# Questions and answers on a minibinder for an SAF domain-containing protein

Everything said here about structure and binding is computed, and nothing has been measured in a laboratory.

Target, an SAF domain-containing protein from Eubacteriales: MTVTGLIINQDKDTAAVVAEEVKKGDVVLCRRGSEILEIPALEDIPAYHKISLRDMKKGESVIKYGEAIGRLLEDVGCGGYIHIHNLGRMEEREKG

Starting binder: NKILKFFAEEIEMILEVILKKDGVTVKDIIEEVEKIIKSQKFDTSSNELRDFNMKIIKEGKTSIQIQIKAGNEIFIIEVDLEEGTVKATQIEQ

Predicted starting complex, target first:
């Protein structure tokens, strides 16, 4: 099944919002400029929650709206679910 | 407030996707907006997001207005099910 993903700041964002509920293995389609990214979901993601656009490591900043919104508390692969369980406050970025 | 502007654009884009589905009603839109409100996590200690609030402020027979505000900045998102349109407008004070 395919689901629409929305990249709000196409130049900078590392995460997209999913426009409906995503099941593991669904393909999230995200427009980035003239390209359409195809992101297989690694896990279930609730509607309007975030999906990672690339492999990211623990301690990296997640960018949304062109701004760092938090630092990862664990590695998250491309297509992984990003939410409060694995997203810490920005003050933790200095340990990278 | 650049974050509030991007957030209003995000909501506009989400609602545009929802409106493309067959048989969407005002009640359906309200339910999805409530889900969106629950999905949002802002750091309210930020000066740019002080007094952040998002809510439905008008419910018509075929239309909805949603307010998004932080501090003195306000965006109104109008959803028109007859025209199939979503439009975000910044309100200056």
């Amino acid at each position: 099944m395919t689901v629409t993903g929305l990249i709000i700041n196409q130049d900078k964002d590392t995460a997209a919002v999913v426009a409906e509920e995503v099941k593991k293995g669904d393909v999230v389609l995200c427009r980035r400029g003239s390209e359409i990214l195809e992101i297989p979901a690694l896990e279930d993601i609730p509607a309007y929650h975030k999906i990672s656009l690339r492999d990211m490591k623990k301690g990296e900043s997640v960018i949304k709206y062109g701004e760092a919104i938090g630092r990862l508390l664990e590695d998250v692969g491309c297509g992984g679910y990003i939410h409060i369980h694995n997203l810490g406050r920005m003050e933790e970025r200095e340990k990278g | 407030n650049k974050i509030l502007k991007f957030f209003a654009e995000e909501i506009e884009m989400i609602l545009e996707v929802i409106l493309k589905k067959d048989g969407v009603t005002v009640k359906d839109i309200i339910e999805e907006v409530e889900k969106i409100i629950k999905s949002q996590k802002f750091d309210t200690s930020s000066n740019e997001l002080r007094d952040f609030n998002m809510k439905i402020i008008k419910e018509g027979k075929t239309s909805i207005q949603i307010q998004i505000k932080a501090g003195n900045e306000i965006f109104i998102i109008e959803v028109d099910l007859e025209e199939g349109t979503v439009k975000a407008t910044q309100i200056e004070q």

## Step 1: glutamate 10 to tryptophan

The starting binder serves as the baseline, the design each mutation is compared with. Its Glu10, in helix 1, packs against the target's Ile8, Val17 and Tyr65, pairs its charge with Lys64 and hydrogen-bonds to Tyr65. Say we engineered glutamate 10 to tryptophan into the binder. Gain, loss, or no real change in binding?

Result: Loss, by prediction, so the baseline stays as it was. Trp10 keeps the packing and the hydrogen bond to Tyr65, but the salt bridge with Lys64 is gone and the binder's pose shifts. A likely reason is that tryptophan has no charge to offer the lysine.

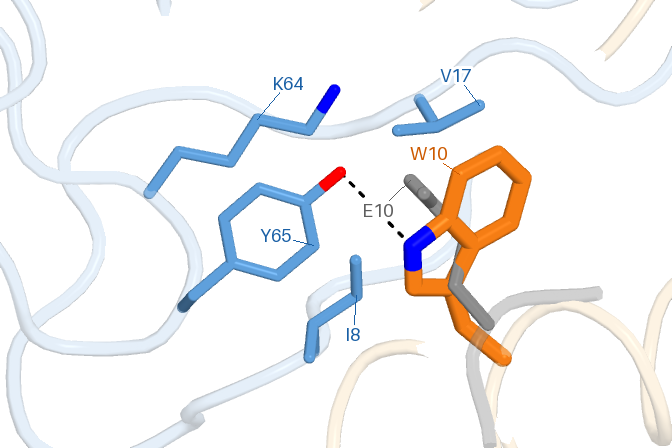
Glutamate 10 to tryptophan, with the old side chain gray, the new one orange, and the target's Ile8, Val17, Lys64 and Tyr65 blue. Each close-up shows one of several predicted models, with close polar atoms joined by dashes; only those that persist from model to model count as bonds in the text.

## Step 2: aspartate 43 to serine

Asp43 sits in helix 2 of the binder, where it forms a salt bridge with the target's Arg89. Should aspartate 43 to serine be considered a gain-of-binding variant?

Result: Yes, it is predicted to gain binding, and the serine version becomes the new baseline. Ser43 hydrogen-bonds to the backbone of Arg89 and packs against that residue, while the binder's Phe42 picks up contact with Ile69. Losing a salt bridge would not usually be expected to help, and the contacts don't fully explain why it does here.

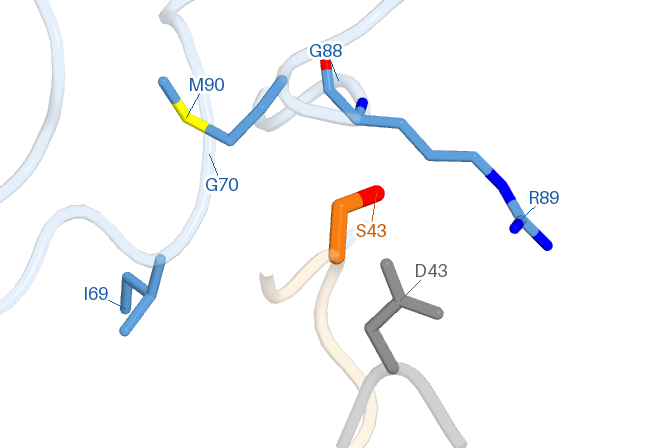
Aspartate 43 to serine, with the old binder laid onto the new pose, near the target's Ile69, Gly70, Gly88, Arg89 and Met90.

## Step 3: phenylalanine 6 to lysine and serine 43 to glutamate

Phe6, in helix 1, packs on the target's Ile8 and Tyr65. Ser43, in helix 2, hydrogen-bonds to the backbone of Arg89 and packs on it. Could phenylalanine 6 to lysine, together with serine 43 to glutamate, weaken the interaction with the target?

Result: Unlikely; predicted binding stays similar, and the baseline is kept. Lys6 still packs on Tyr65 but leaves Ile8, and Glu43 forms a salt bridge with Lys50 in place of the Arg89 contacts. The new charge pair may offset what is lost, though the two mutations can't be separated.

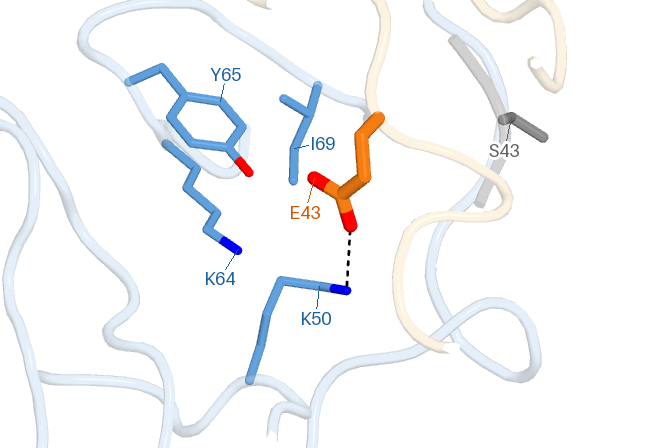
Serine 43 to glutamate, with the old binder laid onto the new pose, near the target's Lys50, Lys64, Tyr65 and Ile69.

## Step 4: glutamate 10 to aspartate and glutamine 40 to glutamate

In the baseline, Glu10 has the same contacts as at the start, and Gln40, in helix 2, hydrogen-bonds to the target's Tyr65. Is complex formation with the target favoured or disfavoured by glutamate 10 to aspartate plus glutamine 40 to glutamate?

Result: Strongly disfavoured, according to the prediction, and the baseline does not move. Asp10 keeps the salt bridge with Lys64 and its contacts with Tyr65 but no longer packs on Ile8 or Val17. Glu40 adds its own salt bridge to Lys64. Aspartate's shorter side chain may account for the lost packing, but the pair was tested only together.

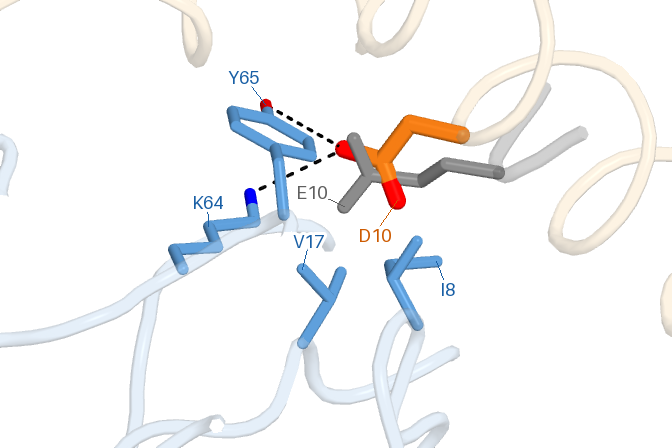
Glutamate 10 to aspartate, near the target's Ile8, Val17, Lys64 and Tyr65.

## Step 5: serine 39 to alanine, phenylalanine 42 to glutamate and isoleucine 91 to valine

Ser39 and Phe42 are both in helix 2. Ser39 hydrogen-bonds to the backbone of the target's Tyr48 and packs on Tyr48 and His49; Phe42 packs on Ile69. Ile91, in a loop near the binder's end, has no steady contact. Indicate whether this trio raises, lowers, or preserves binding to the target.

Result: Raises it, the model predicts, and all three mutations enter the baseline. Ala39 still packs on Tyr48, Glu42 hydrogen-bonds to His83, and Ser43 now hydrogen-bonds to Lys50. The swap at 42 perhaps suits its polar neighbour, but no single mutation can claim the gain.

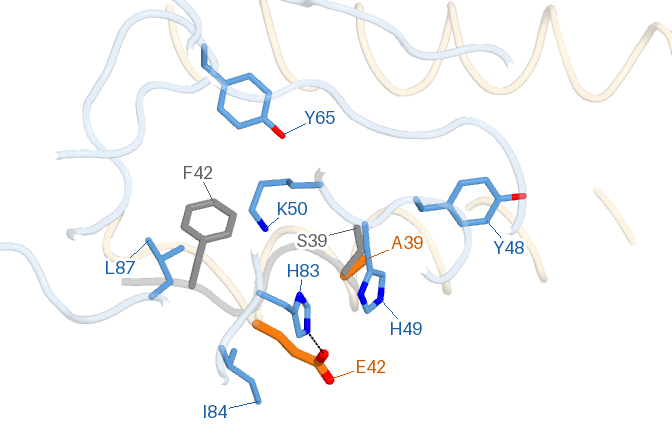
Serine 39 to alanine and phenylalanine 42 to glutamate, near the target's Tyr48, His49, Lys50, Tyr65, His83, Ile84 and Leu87.

## Step 6: valine 17 to isoleucine

Val17 lies in helix 1 and packs on the target's Ala19. Say we engineered valine 17 to isoleucine into the binder. Gain, loss, or no real change in binding?

Result: No real change is predicted, so valine remains in the baseline. Ile17 reaches Thr4 and Leu6 as well as Ala19, as a larger greasy side chain might. The extra contacts bring no visible benefit, and nothing in the modelled interface shows why.

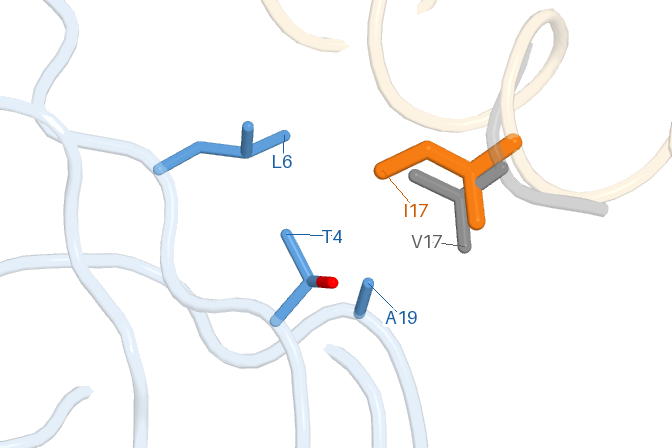
Valine 17 to isoleucine, near the target's Thr4, Leu6 and Ala19.

## Step 7: isoleucine 14 to leucine and valine 17 to isoleucine

Both positions are in helix 1. Ile14 packs on the target's Val17 and Tyr48, and the binder's own Val17 packs on Ala19. Should isoleucine 14 to leucine with valine 17 to isoleucine be considered a gain-of-binding variant?

Result: No, predicted binding is neutral, and the baseline stands. Leu14 keeps Tyr48 and gains Leu6 and Ala19, while Ile17 again touches Thr4, Leu6 and Ala19. Elsewhere, Gln40 gives up its hydrogen bonds to Lys64 and the backbone of Tyr48 for one to Tyr65. These are similar greasy side chains, which probably explains the small effect.

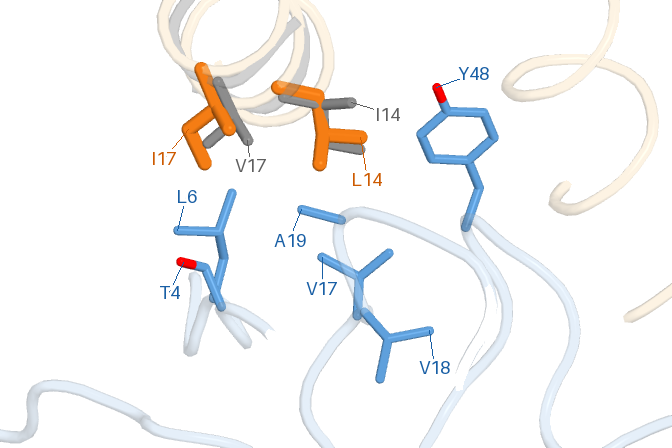
Isoleucine 14 to leucine and valine 17 to isoleucine, near the target's Thr4, Leu6, Val17, Val18, Ala19 and Tyr48.

## Step 8: glutamate 32 to arginine, glutamate 42 to proline and serine 43 to asparagine

All three residues belong to helix 2. Glu32 hydrogen-bonds to and packs on the target's Tyr48, Glu42 hydrogen-bonds to His83, and Ser43 hydrogen-bonds to Lys50 and packs on His83. Could these three mutations weaken the interaction with the target?

Result: Yes, they are predicted to weaken it greatly, and the baseline is unchanged. Arg32 has only slight contact with Tyr48, while Pro42 and Asn43 hold nothing steadily. Proline is a poor fit within a helix, which may contribute, but the shares of the three are unknown.

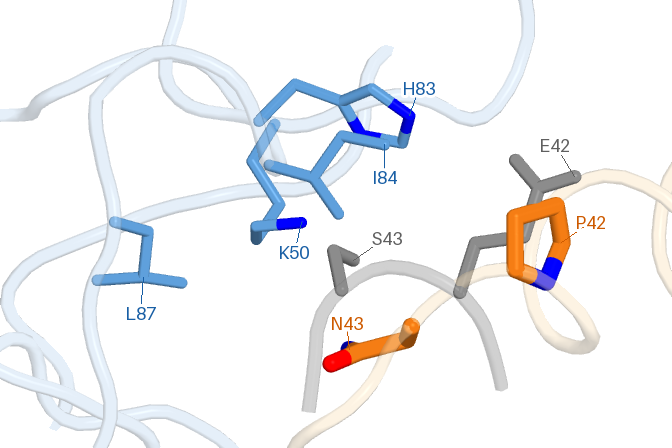
Serine 43 to asparagine and glutamate 42 to proline, near the target's Lys50, His83, Ile84 and Leu87.

## Step 9: glutamate 10 to lysine, methionine 13 to histidine and serine 45 to alanine

In helix 1, Glu10 pairs with the target's Lys64 and contacts Ile8, Val17 and Tyr65, while Met13 packs on Leu6 and Ile8. Ser45, in a loop, hydrogen-bonds to the backbone of Ile69 through both its side chain and its own backbone. Is complex formation with the target favoured or disfavoured by the three mutations?

Result: Strongly disfavoured, as modelled; the baseline carries on without them. The prediction can't place this binder reliably, so there are no new contacts to read. One plausible factor is that Lys10 would put a positive charge where Lys64 had a negative partner.

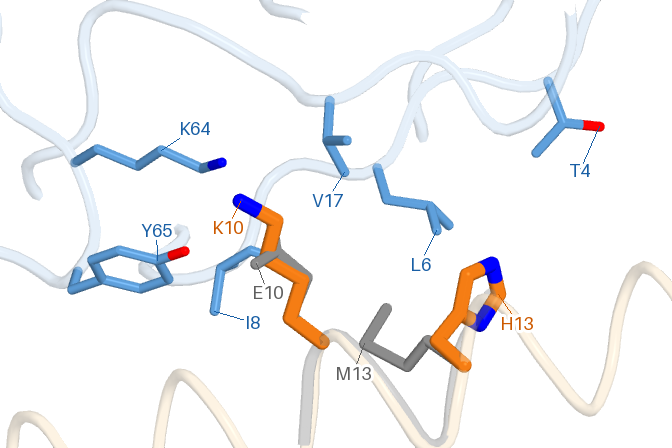
Glutamate 10 to lysine and methionine 13 to histidine, with the variant laid onto the earlier design's pose, near the target's Thr4, Leu6, Ile8, Val17, Lys64 and Tyr65.

## Step 10: phenylalanine 6 to leucine, methionine 13 to phenylalanine and alanine 39 to glutamate

Phe6 and Met13 are in helix 1: the first packs on the target's Ile8, Asn9 and Tyr65, the second on Leu6 and Ile8. Ala39, in helix 2, packs on Tyr48. Indicate whether the trio raises, lowers, or preserves binding to the target.

Result: Lowers it, by a large predicted margin, leaving the baseline in place. Leu6 loses Asn9, Phe13 trades Ile8 for Thr4 and Ala19, and Glu39 hydrogen-bonds to His49 instead of packing on Tyr48. Putting a charged side chain where a small greasy one packed may hurt, though any of the three could be responsible.

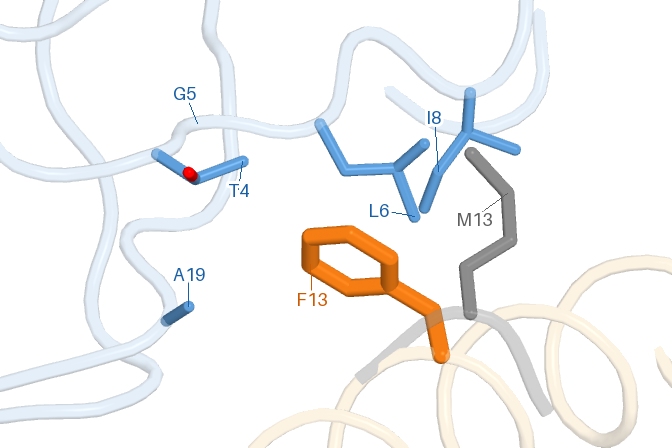
Methionine 13 to phenylalanine, near the target's Thr4, Gly5, Leu6, Ile8 and Ala19.

## Step 11: valine 17 to alanine, isoleucine 36 to alanine and threonine 44 to glycine

The binder's Val17, in helix 1, packs on the target's Ala19; Ile36, in helix 2, on Tyr48; and Thr44, in a loop, on Ile69. Say we engineered all three mutations into the binder. Gain, loss, or no real change in binding?

Result: Loss is predicted, and the baseline remains. Ala17 scarcely meets Ala19, Ala36 still packs on Tyr48, and Gly44 makes only faint contacts. Each replacement is smaller, so reduced greasy contact is a reasonable guess for the group, not for any one member.

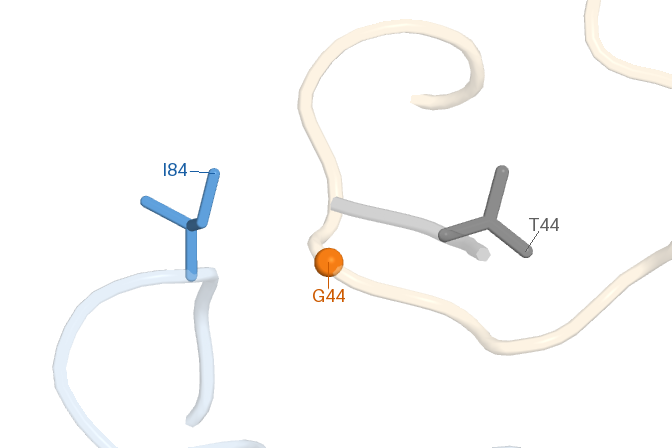
Threonine 44 to glycine, with the old binder laid onto the new pose, near the target's Ile84.

## Step 12: lysine 35 to arginine, serine 43 to isoleucine and leucine 49 to methionine

Lys35, in helix 2, packs on the target's Tyr48. Ser43, in the same helix, hydrogen-bonds to Lys50 and packs on His83, and Leu49, in helix 3, packs on Tyr65. Should this combination be considered a gain-of-binding variant?

Result: No, it is predicted to lose binding, and the baseline holds. Arg35 still packs on Tyr48, Ile43 packs on Lys50, His83 and Ile84, and Met49 has little hold on Tyr65. Isoleucine can't replace serine's hydrogen bond, which may matter, but the loss can't be assigned.

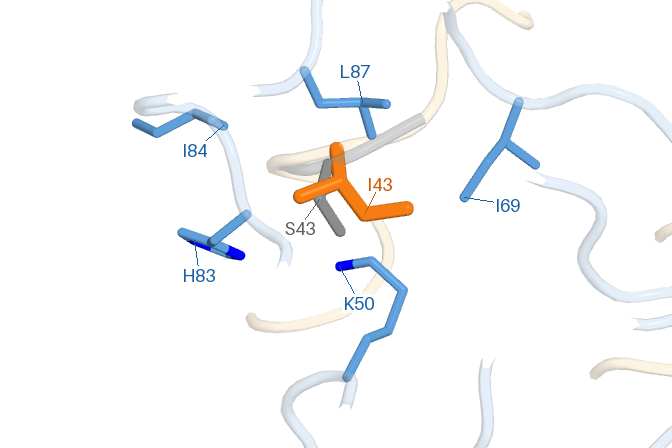
Serine 43 to isoleucine, near the target's Lys50, Ile69, His83, Ile84 and Leu87.

## Step 13: isoleucine 14 to leucine and glutamate 32 to alanine

Ile14, in helix 1, packs on the target's Val17 and Tyr48. Glu32, in helix 2, packs on Tyr48 and hydrogen-bonds to it. Could isoleucine 14 to leucine plus glutamate 32 to alanine weaken the interaction with the target?

Result: Unlikely; it is expected to stay similar, and the baseline is retained. Leu14 adds Leu6 and Ala19 to its contacts, whereas Ala32 nearly loses Tyr48. Either the hydrogen bond from Glu32 matters little, or Leu14's wider packing makes up for it.

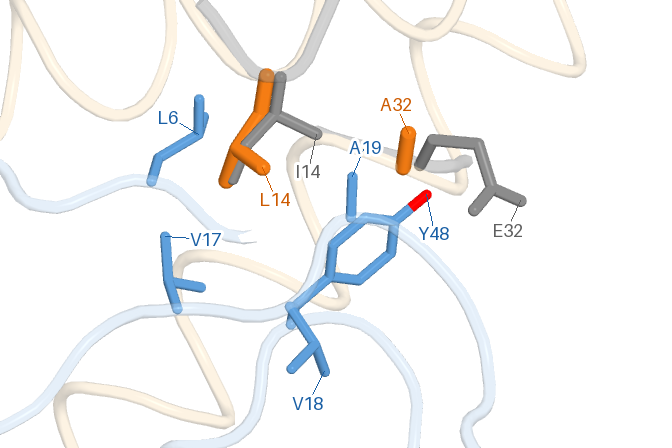
Isoleucine 14 to leucine and glutamate 32 to alanine, near the target's Leu6, Val17, Val18, Ala19 and Tyr48.

## Step 14: phenylalanine 7 to valine, glutamate 10 to arginine and glutamine 40 to leucine

Phe7, in helix 1, packs on the target's Tyr65. Glu10, about one turn along, pairs with Lys64, and Gln40, in helix 2, hydrogen-bonds to Lys64 and to the backbone of Tyr48. Is complex formation with the target favoured or disfavoured by these mutations?

Result: Strongly disfavoured in the prediction, so the baseline is untouched. Again the binder has no dependable modelled position, and no contacts can be compared. Arg10 would bring positive charge near Lys64 while Leu40 removes a polar partner, a likely but unproven cause.

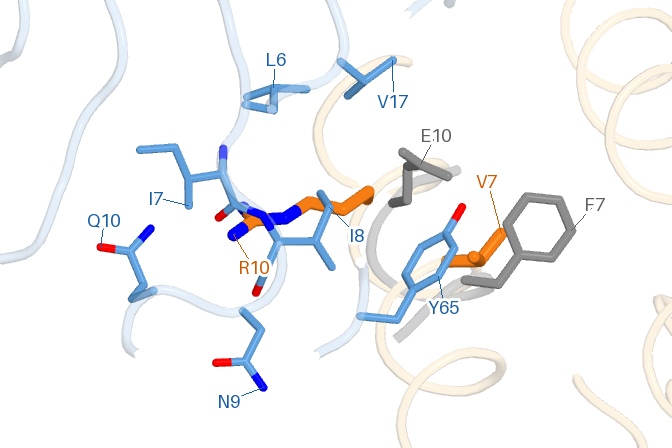
Glutamate 10 to arginine and phenylalanine 7 to valine, with the variant laid onto the earlier design's pose, near the target's Leu6, Ile7, Ile8, Asn9, Gln10, Val17 and Tyr65.

## Step 15: glutamate 10 to leucine and methionine 13 to leucine

Both residues are in helix 1. Glu10 packs on the target's Ile8, Val17 and Tyr65, forms a salt bridge with Lys64 and hydrogen-bonds to Tyr65; Met13 packs on Leu6 and Ile8. Indicate whether the two mutations raise, lower, or preserve binding to the target.

Result: They lower it, with a large predicted drop, and the baseline stays. Leu10 packs on Leu6, Ile8 and Val17 but gives up Lys64 and Tyr65, and Leu13 keeps only Leu6. Greasy contact apparently doesn't replace the lost charge and hydrogen bond, although Leu13 may share the blame.

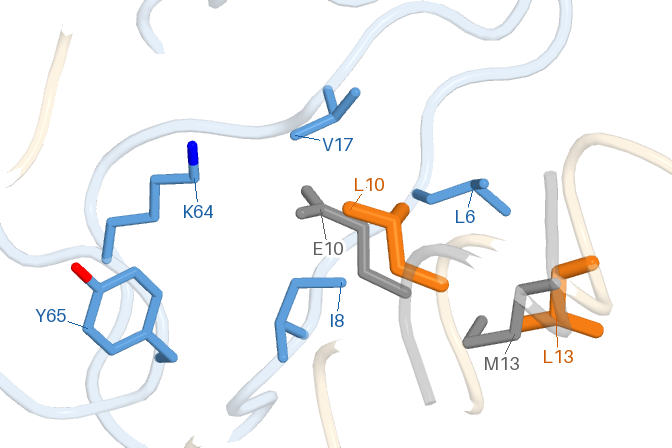
Glutamate 10 to leucine and methionine 13 to leucine, near the target's Leu6, Ile8, Val17, Lys64 and Tyr65.

## Step 16: phenylalanine 6 to serine and phenylalanine 7 to glutamate

These neighbours in helix 1 both pack on the target's Tyr65, and Phe6 also touches Ile8 and Asn9. Say we engineered phenylalanine 6 to serine and phenylalanine 7 to glutamate into the binder. Gain, loss, or no real change in binding?

Result: No real change is predicted, and the baseline keeps both phenylalanines. Ser6 and Glu7 still pack on Tyr65, but Ile8 and Asn9 are released, and Gln40 loses its hydrogen bonds. The surviving contact with Tyr65 may be enough here; the contacts don't settle it.

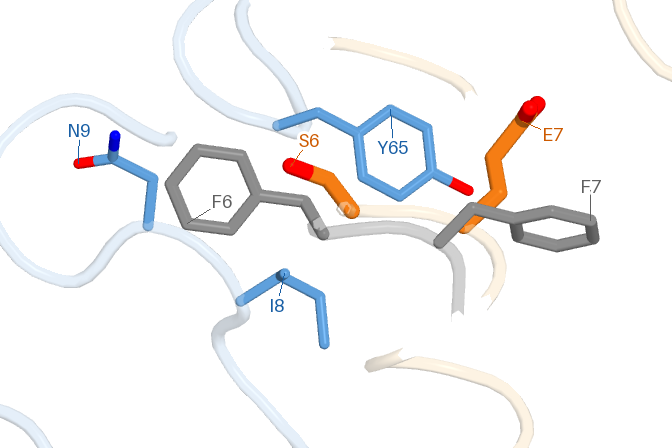
Phenylalanine 6 to serine and phenylalanine 7 to glutamate, near the target's Ile8, Asn9 and Tyr65.

## Step 17: glutamine 40 to glutamate and serine 46 to leucine

Gln40, in helix 2, hydrogen-bonds to the target's Lys64 and to the backbone of Tyr48. Ser46, in the loop that follows, has no steady contact. Should glutamine 40 to glutamate with serine 46 to leucine be considered a gain-of-binding variant?

Result: Yes, it is predicted to gain binding, and both mutations join the baseline. Glu40 forms a salt bridge with Lys64 and also hydrogen-bonds to and packs on Tyr65, while Leu46 packs on Glu67 and Ile69. Opposite charges at 40 and new greasy contact at 46 both look helpful, but their shares are unknown.

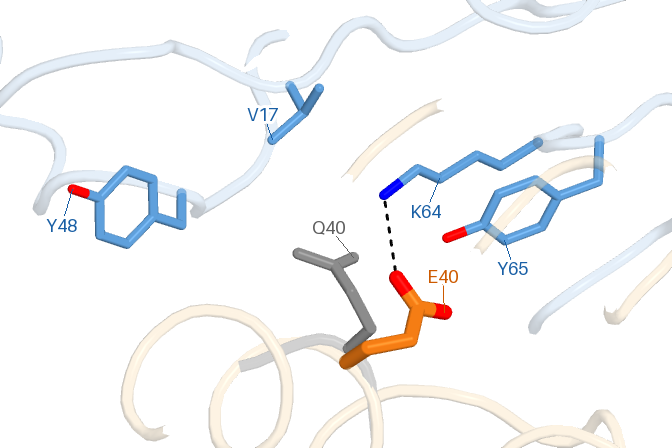
Glutamine 40 to glutamate, near the target's Val17, Tyr48, Lys64 and Tyr65.

## The final design

The baseline after step 17 is the best design overall, predicted to bind far better than the starting binder. It carries Ser43, Ala39, Glu42, Val91, Glu40 and Leu46.

Final binder: NKILKFFAEEIEMILEVILKKDGVTVKDIIEEVEKIIKAEKESTSLNELRDFNMKIIKEGKTSIQIQIKAGNEIFIIEVDLEEGTVKATQVEQ

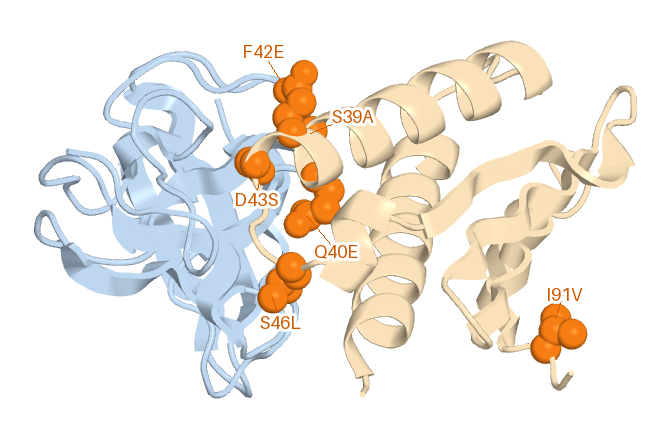
The whole final complex, with the target pale blue, the binder pale orange, and the side chains that differ from the start shown as orange spheres.

## What does this target want from a binder?

The predictions favor an acid facing the target's Lys64. Glutamate at binder position 10 is the clearest case: tryptophan alone loses binding, and aspartate, lysine, arginine and leucine all appear in losing combinations. Glutamate at 40 can add to this, though it came with a gain once and a loss once, each time with a partner.

Along helix 1, greasy side chains at 14 and 17 suit Leu6, Ala19 and Tyr48. Leucine at 14 and isoleucine at 17 change little, while alanine at 17 appears in a loss. Methionine at 13 is best left alone, since every combination replacing it loses. Positions 6 and 7 tolerate some polar replacements.

In helix 2, a small residue at 39 suits Tyr48, and glutamate at 42 can meet His83. Serine at 43 is predicted to beat aspartate on its own. In the next loop, leucine at 46 may help by covering Ile69. What to avoid is positive charge at 10 and, more tentatively, proline at 42 or a charged residue at 39.